The target is an HTH arsR-type domain-containing protein from Clostridia.

Target sequence: MVFLKDDLKIEVCSCTKINKQNIEYVKENMLSEKTFMKLSELFKILGDYTRIKIIYSLSKKELCVCDISEVVQMSQSAISHQLRILKAARLVKFRREGKSVYYSLDDEHIDRLFNAGLEHVEHN

Starting minibinder: MEELLRRQRDLMREFGFPESDIRELTRAIRVFYSGEEEDAEIKLDETALEILARKGLSVDEIIRFYDVFDAIVDIGRAELEARRLRRRQ

Structure prediction before any mutation:
Amino acid sequence: MVFLKDDLKIEVCSCTKINKQNIEYVKENMLSEKTFMKLSELFKILGDYTRIKIIYSLSKKELCVCDISEVVQMSQSAISHQLRILKAARLVKFRREGKSVYYSLDDEHIDRLFNAGLEHVEHN
Amino acid sequence: MEELLRRQRDLMREFGFPESDIRELTRAIRVFYSGEEEDAEIKLDETALEILARKGLSVDEIIRFYDVFDAIVDIGRAELEARRLRRRQ
Repeated sequence: MVFLKDDLKIEVCSCTKINKQNIEYVKENMLSEKTFMKLSELFKILGDYTRIKIIYSLSKKELCVCDISEVVQMSQSAISHQLRILKAARLVKFRREGKSVYYSLDDEHIDRLFNAGLEHVEHN
Repeated sequence: MEELLRRQRDLMREFGFPESDIRELTRAIRVFYSGEEEDAEIKLDETALEILARKGLSVDEIIRFYDVFDAIVDIGRAELEARRLRRRQ
């Protein structure tokens, strides 16, 4: 039985014509490889359950580690760990006021990105 | 503690940090452990951020860096708390 030899498959793609103008337009408008890498890294860091909950919490209020710990229901050590990562990735910033350290989203672009994703997930 | 400091330095060498950055972070860690400066932990965190910003690590490298760094900080917090409970004298 020679299934592989005689088994000519239907074309993987039924498209018989490539639109050169569309292809050239897209190629001329490609992002740099560096920009694609940075964007990929951004979504990788956002793809964590705990980090997403922290980001959402900070989108609502500026909070200290103790506050975040209560809201997210995790130890302060675990929250501090994630905040260090988020700071290094430039998704959150902090300021000092006396002995307290307060966290907020780094800029409004992070907030808008999160809300776009939330709208998509909520499906209307 | 000295074992974790060695692991942090080795990790930083693996990531290609210059020795000046490694010395700077090590110095900040020892200041934190001394217990003699106010806000030493905050200054340590700021030092680490500046060092990482100069290097530009990937997300995976940032996570590996802070896995070791956090263990160092947790032990330091416990040590400093133990000293505080012993009181002056």

All structures and outcomes here came from computation, and none was measured in an experiment.

The first design was L49→I + V59→H. Binder L49, on helix 3, lay against target K87, A88 and F94, while V59, on helix 4, met target E41, K44 and I45. Predicted binding was reduced, so the starting sequence remained the parent. No reliable pose emerged to show which swap was responsible.

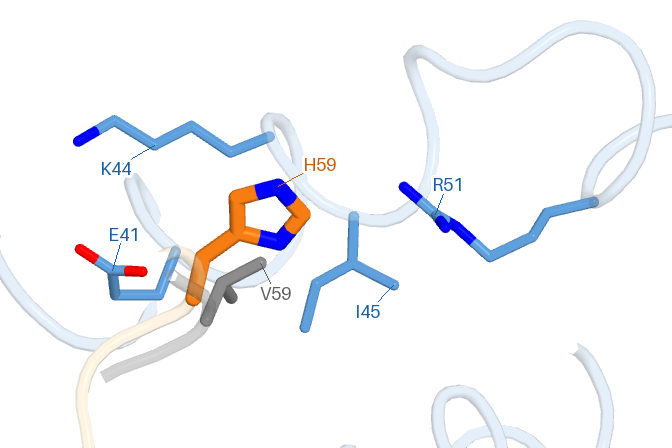
V59→H near target E41, K44 and I45, with the old side chain gray, the new one orange and target residues blue. These views use one predicted model apiece and draw its polar contacts as dashes; the text counts only contacts that most of the models share.

I62→F + D67→I changed two helix 4 residues: I62 rested on target I85 and A88, and D67 hydrogen-bonded to target H81. The design ranked far worse and could not be placed with confidence. A ring may be too bulky at 62, though the pair did not isolate that effect.

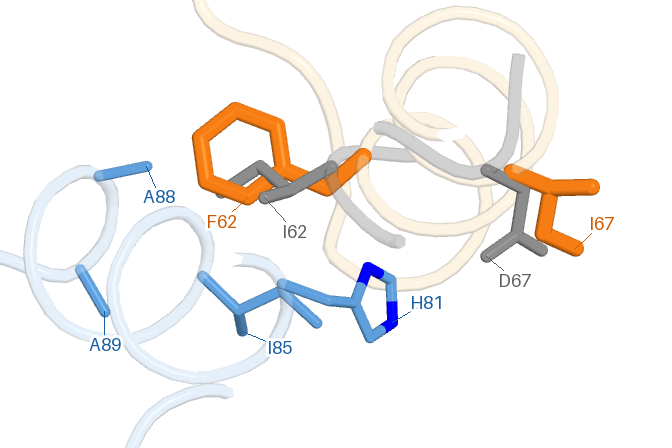
I62→F + D67→I with target H81, I85, A88 and A89.

D45→G + L49→R replaced a helix 3 aspartate salt-bridged to target R84, along with the leucine over target A88. This reduced predicted binding. G45 made no steady contact, and R49 left A88 and sat near target R96. Lost salt bridges, charge repulsion and glycine's poor helix propensity could all have contributed.

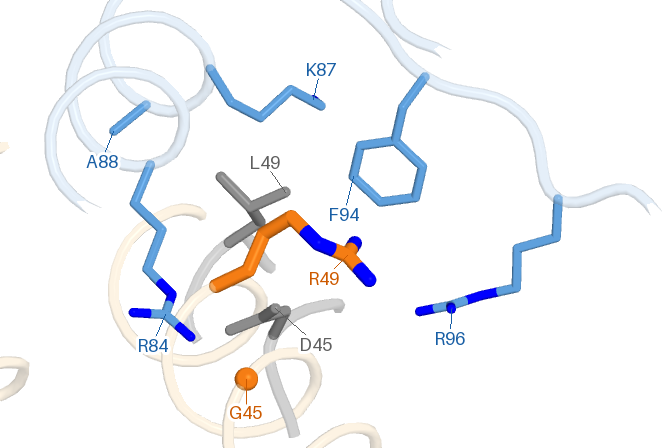
D45→G + L49→R with target R84, K87, A88, F94 and R96.

In E14→R + R77→K, the helix 1 glutamate had no steady target contact, while the helix 4 arginine lay close to target R84. The design ranked better and became the parent. Neither new residue contacted the target steadily. Less repulsion from R84 is a tentative explanation, since K77 approached it in later models.

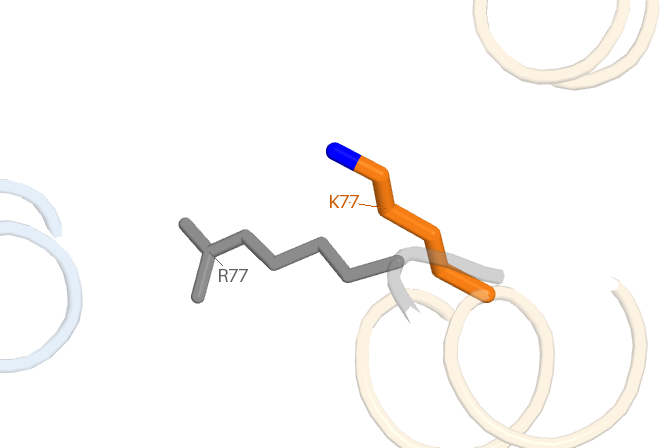
R77→K, with the old binder laid onto the new pose.

D70→S replaced a helix 4 aspartate that hydrogen-bonded to target H81 and salt-bridged to target R84. Predicted binding improved, and the swap was kept. Serine hydrogen-bonded to both, while binder Y66 gained a backbone hydrogen bond with H81 and binder F69 settled against R84. The smaller side chain probably let the helix seat better, outweighing the lost salt bridge.

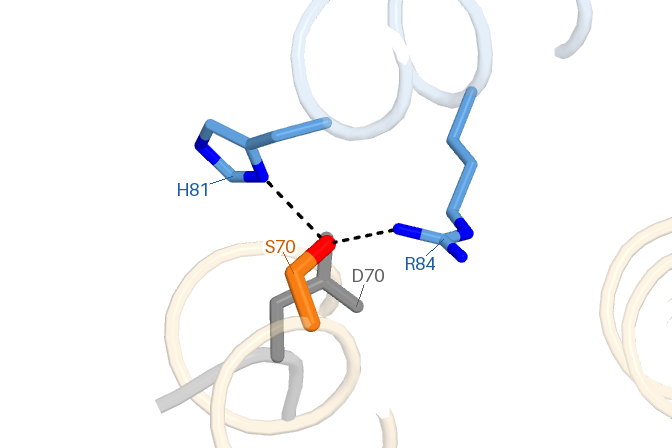
D70→S beside target H81 and R84.

Next came D39→S + D45→T + L57→M + Y66→W. Loop residue D39 paired with target R96 and D45 with target R84, loop residue L57 had no steady partner, and Y66 on helix 4 met target H81, R84 and I85. Predicted binding was greatly reduced, with no trustworthy pose. Removing two salt bridges while enlarging a central ring may have been too much.

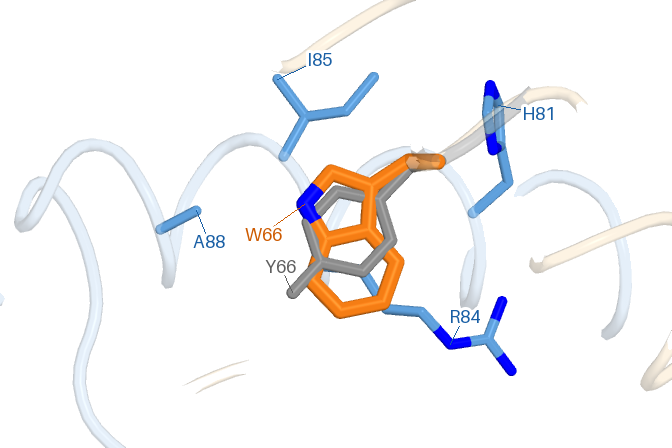
Y66→W with target H81, R84, I85 and A88.

Y33→L + E41→D + I42→Y + F69→Y spanned three helices. Y33 on helix 2 had no steady contact, binder E41 salt-bridged to target R84, I42 touched target R96 and V101, and F69 leaned on R84. The combination ranked better, and all four swaps entered the parent. Both new tyrosines kept their predecessors' partners, L33 and D41 had none, and binder L49 regained target F94. Tyrosine may suit these arginine-rich surfaces, but no single swap can be credited.

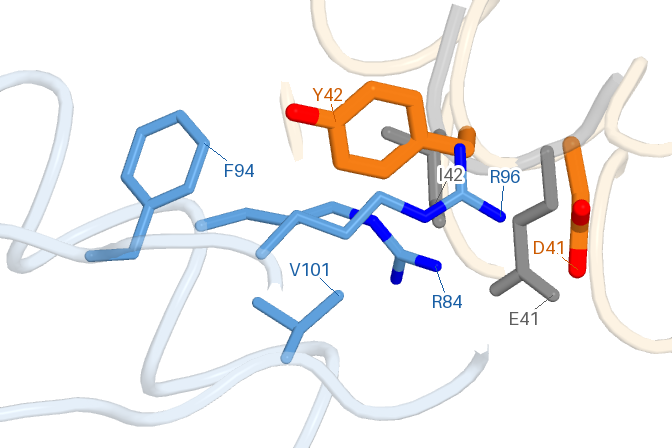
Binder E41→D + I42→Y with target R84, F94, R96 and V101.

Y66→V removed the ring lying against target R84 and I85. The design ranked worse. Valine still reached both, but the hydrogen bonds from binder positions 66 and 70 to target H81 disappeared. The ring probably helped hold this stretch of helix in position.

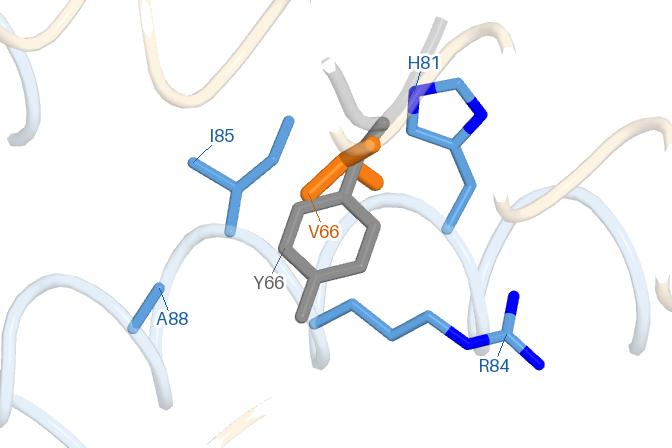
Y66→V among target H81, R84, I85 and A88.

I62→Y changed only the isoleucine against target I85 and A88. Predicted binding fell sharply. Tyrosine retained A88 but lost I85. Together with the earlier phenylalanine design, this suggested a hydrophobic site shaped for a compact aliphatic side chain.

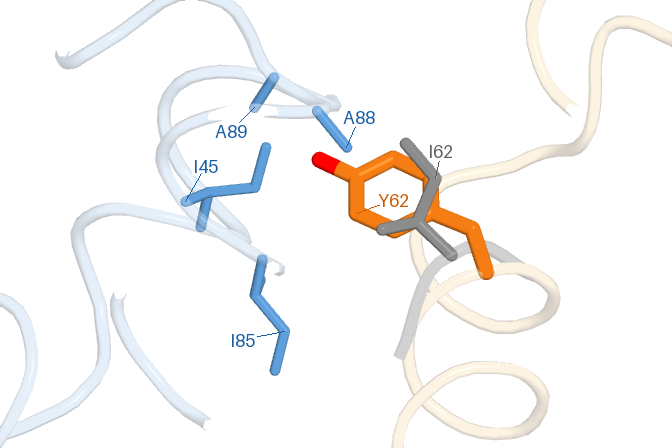
I62→Y with target I45, I85, A88 and A89.

D39→Q + Y42→A + L49→M + V73→N altered both partners of target R96, the leucine over target K87, A88 and F94, and a helix 4 valine grazing target R84. It ranked far worse than the parent. Q39 lost the salt bridge, A42 hardly reached R96, M49 kept only K87, and N73 stayed marginal. The combined losses around helix 3 were the likely cause.

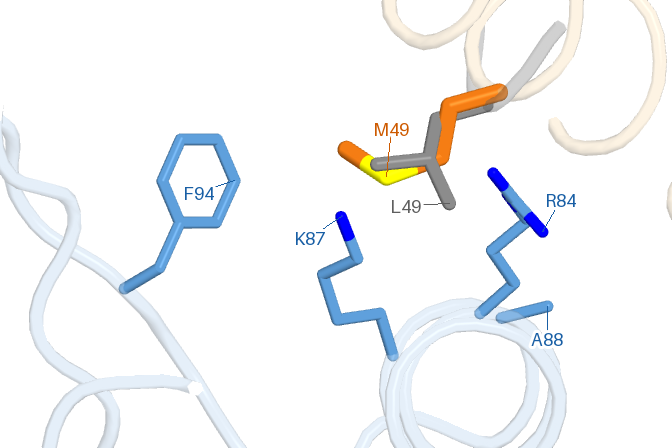
L49→M with target R84, K87, A88 and F94.

In L52→V + I63→Y, the helix 3 leucine only brushed target A88, and the helix 4 isoleucine sat on target I85. Predicted binding was essentially unchanged, and the parent stayed. V52 remained peripheral. Y63 kept I85, reached target I45 and hydrogen-bonded to target R51, but binder Y66 and D67 lost their hydrogen bonds to target H81, perhaps cancelling the gain.

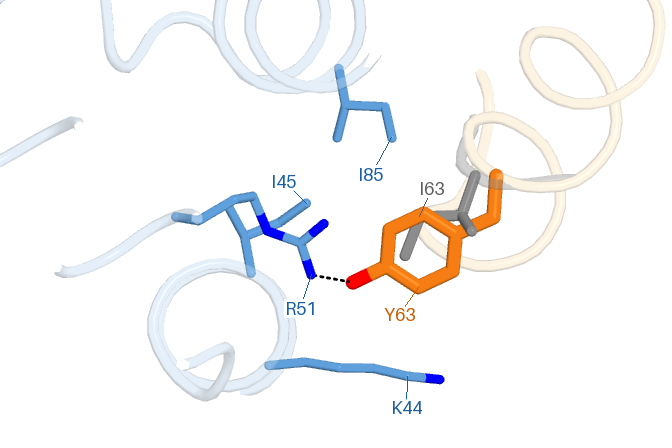
I63→Y with target K44, I45, R51 and I85.

S58→N + S70→Y replaced a loop serine skimming target E41 and the serine bonded to target H81 and R84. A large reduction in predicted binding followed. N58 still only skimmed E41. Y70 lay against target S77 and H81 without either of serine's hydrogen bonds, and binder Y66 lost its bond to H81, consistent with limited room at 70.

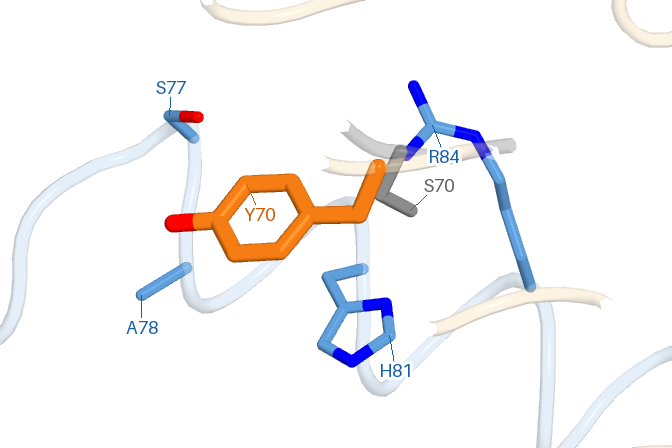
S70→Y with target S77, A78, H81 and R84.

Y42→M + I62→Q + Y66→W + S70→D changed the tyrosine on target R96 and V101, plus three residues covering target H81, R84, I85 and A88. This design ranked far worse, and its pose was too uncertain to interpret. It reversed the favorable serine swap and put a polar group at a hydrophobic site, either of which could have hurt.

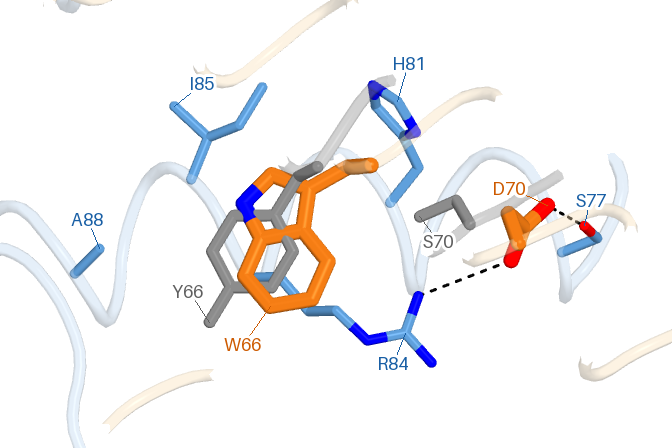
Y66→W + S70→D with target S77, H81, R84, I85 and A88.

Y69→H exchanged the ring leaning on target R84 for a smaller one. It ranked about level with the parent and was not kept. Histidine maintained the contact, and binder E38 gained a salt bridge to target K99. Either ring seemed adequate against the arginine.

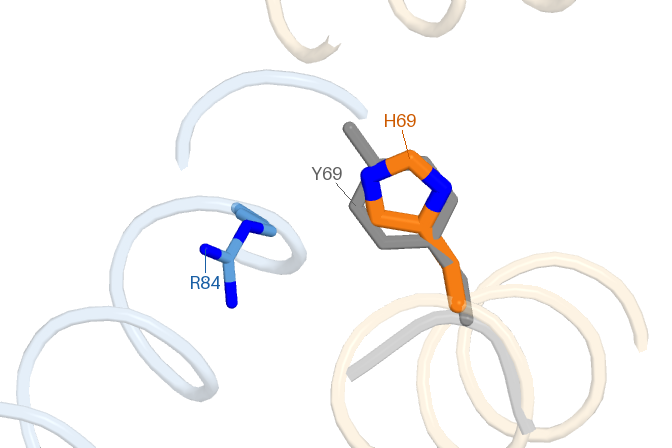
Y69→H beside target R84.

S58→K put a positive charge on the loop position at the fringe of target E41. Predicted binding hardly moved, so the parent stood. Despite the opposite charges, lysine formed no salt bridge and remained a glancing contact.

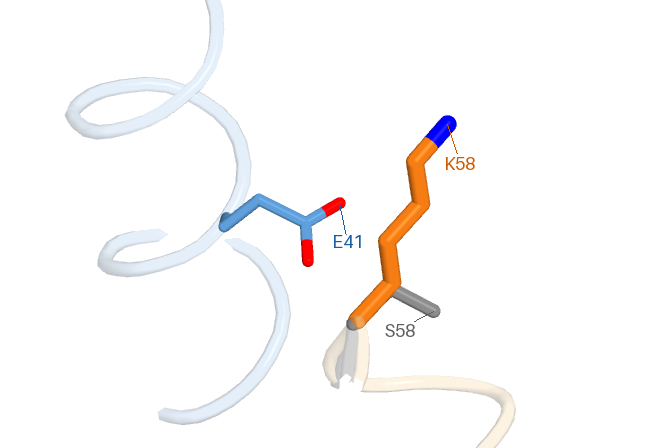
S58→K near target E41.

Y66→F + D67→E removed the hydroxyl from the ring on target R84 and I85 and lengthened the aspartate bonded to target H81. The ranking was about the same, and neither swap was adopted. F66 kept the packing and backbone hydrogen bond and added target A88, while E67 scarcely reached H81. Both the hydroxyl and the D67 hydrogen bond appeared dispensable.

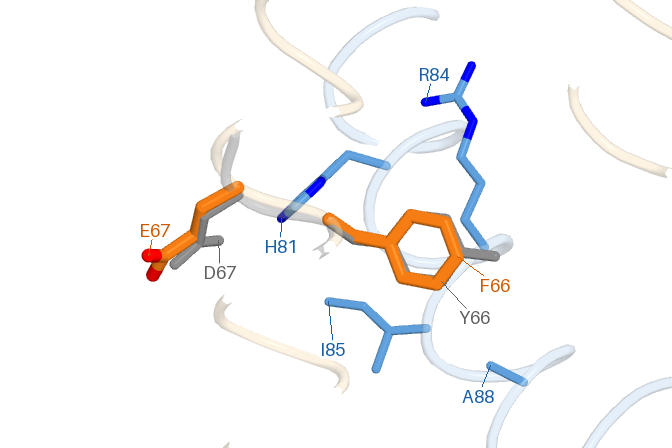
Y66→F + D67→E with target H81, R84, I85 and A88.

L49→W + V59→I + D67→N + Y69→D involved, respectively, the target's K87/A88/F94 patch, its E41/K44/I45 patch, H81 and R84. Predicted binding was much reduced. W49 held only K87, I59 lost K44 and the backbone hydrogen bond to E41, and D69 nearly left R84, although N67 still bonded to H81. The damage was probably spread over several sites.

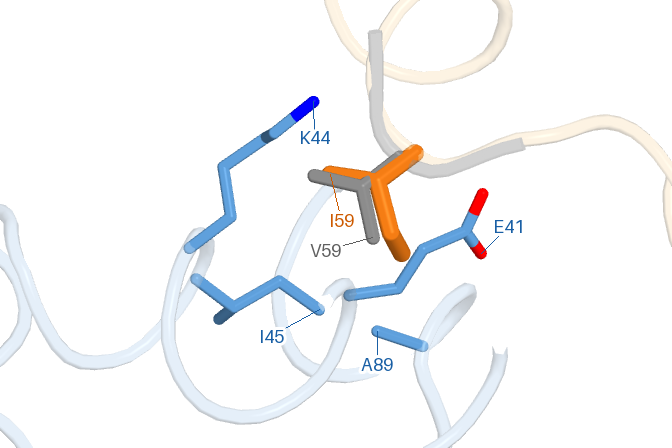
V59→I with target E41, K44, I45 and A89.

L49→Y + D60→W replaced the same leucine and a helix 4 aspartate salt-bridged to target K44. The design ranked worse. Y49 touched target K87 and A88 but missed F94, and W60 found no steady partner. Either loss might explain the result.

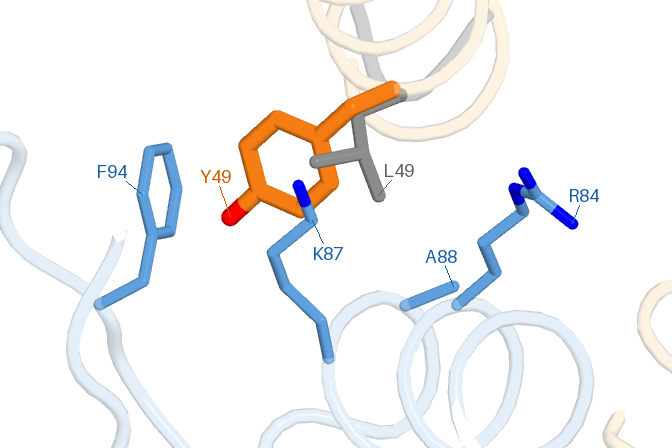
L49→Y with target R84, K87, A88 and F94.

Y69→F + S70→D restored two starting residues, where tyrosine lay on target R84 and serine bonded to target H81 and R84. Predicted binding dropped steeply. F69 kept its contact and D70 recovered the salt bridge, but binder Y66 lost its backbone hydrogen bond to H81. This fitted the earlier preference for serine, though the missing hydroxyl at 69 may also have mattered.

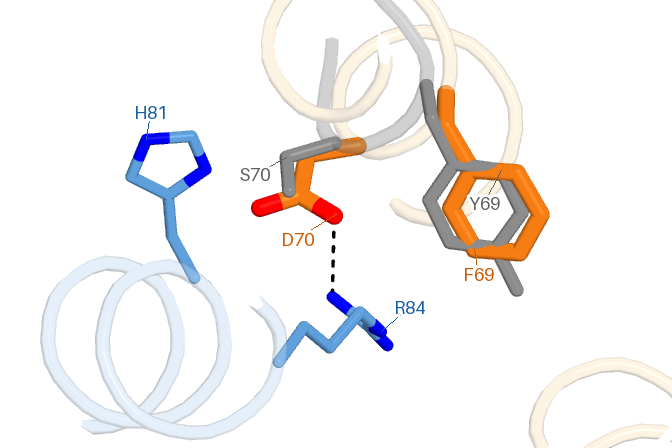
Y69→F + S70→D beside target H81 and R84.

The best design overall carried E14→R + Y33→L + E41→D + I42→Y + F69→Y + D70→S + R77→K. It ranked far better than the start and had a confidently predicted interface.

Final sequence: MEELLRRQRDLMRRFGFPESDIRELTRAIRVFLSGEEEDADYKLDETALEILARKGLSVDEIIRFYDVYSAIVDIGKAELEARRLRRRQ

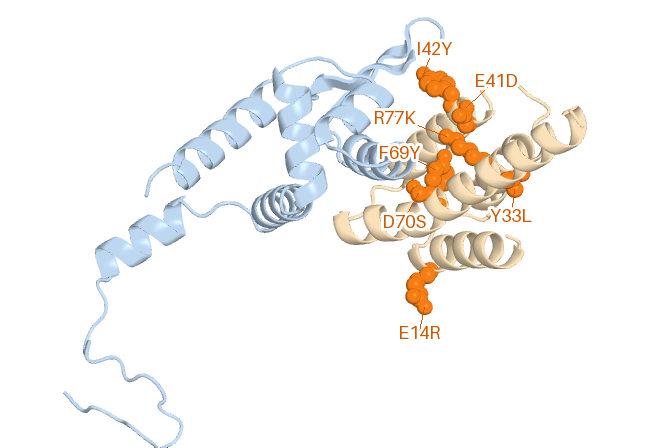
The final complex, with the target pale blue, the binder pale orange and side chains that differ from the start as orange spheres.

The predictions favored a binder whose helix 4 fitted closely against target H81, R84, I85 and A88. That meant isoleucine at 62, tyrosine or phenylalanine at 66, a ring such as tyrosine or histidine at 69, and a small hydrogen-bonding serine at 70. Around that core, the best design placed Y42 on target R96 and V101, L49 on target K87, A88 and F94, and V59 on target E41, K44 and I45. Binder D39, D45 and D60 paired with target R96, R84 and K44, respectively. The case for these surrounding positions was less direct, because they were only changed in combinations.

Binder positions 52, 58, 63 and 67 tolerated some change without a predicted gain. The models argued against rings at 62, valine and probably tryptophan at 66, and aspartate or bulk at 70, even though aspartate offered a salt bridge. Every design that replaced L49 also ranked worse, making leucine the safest choice there.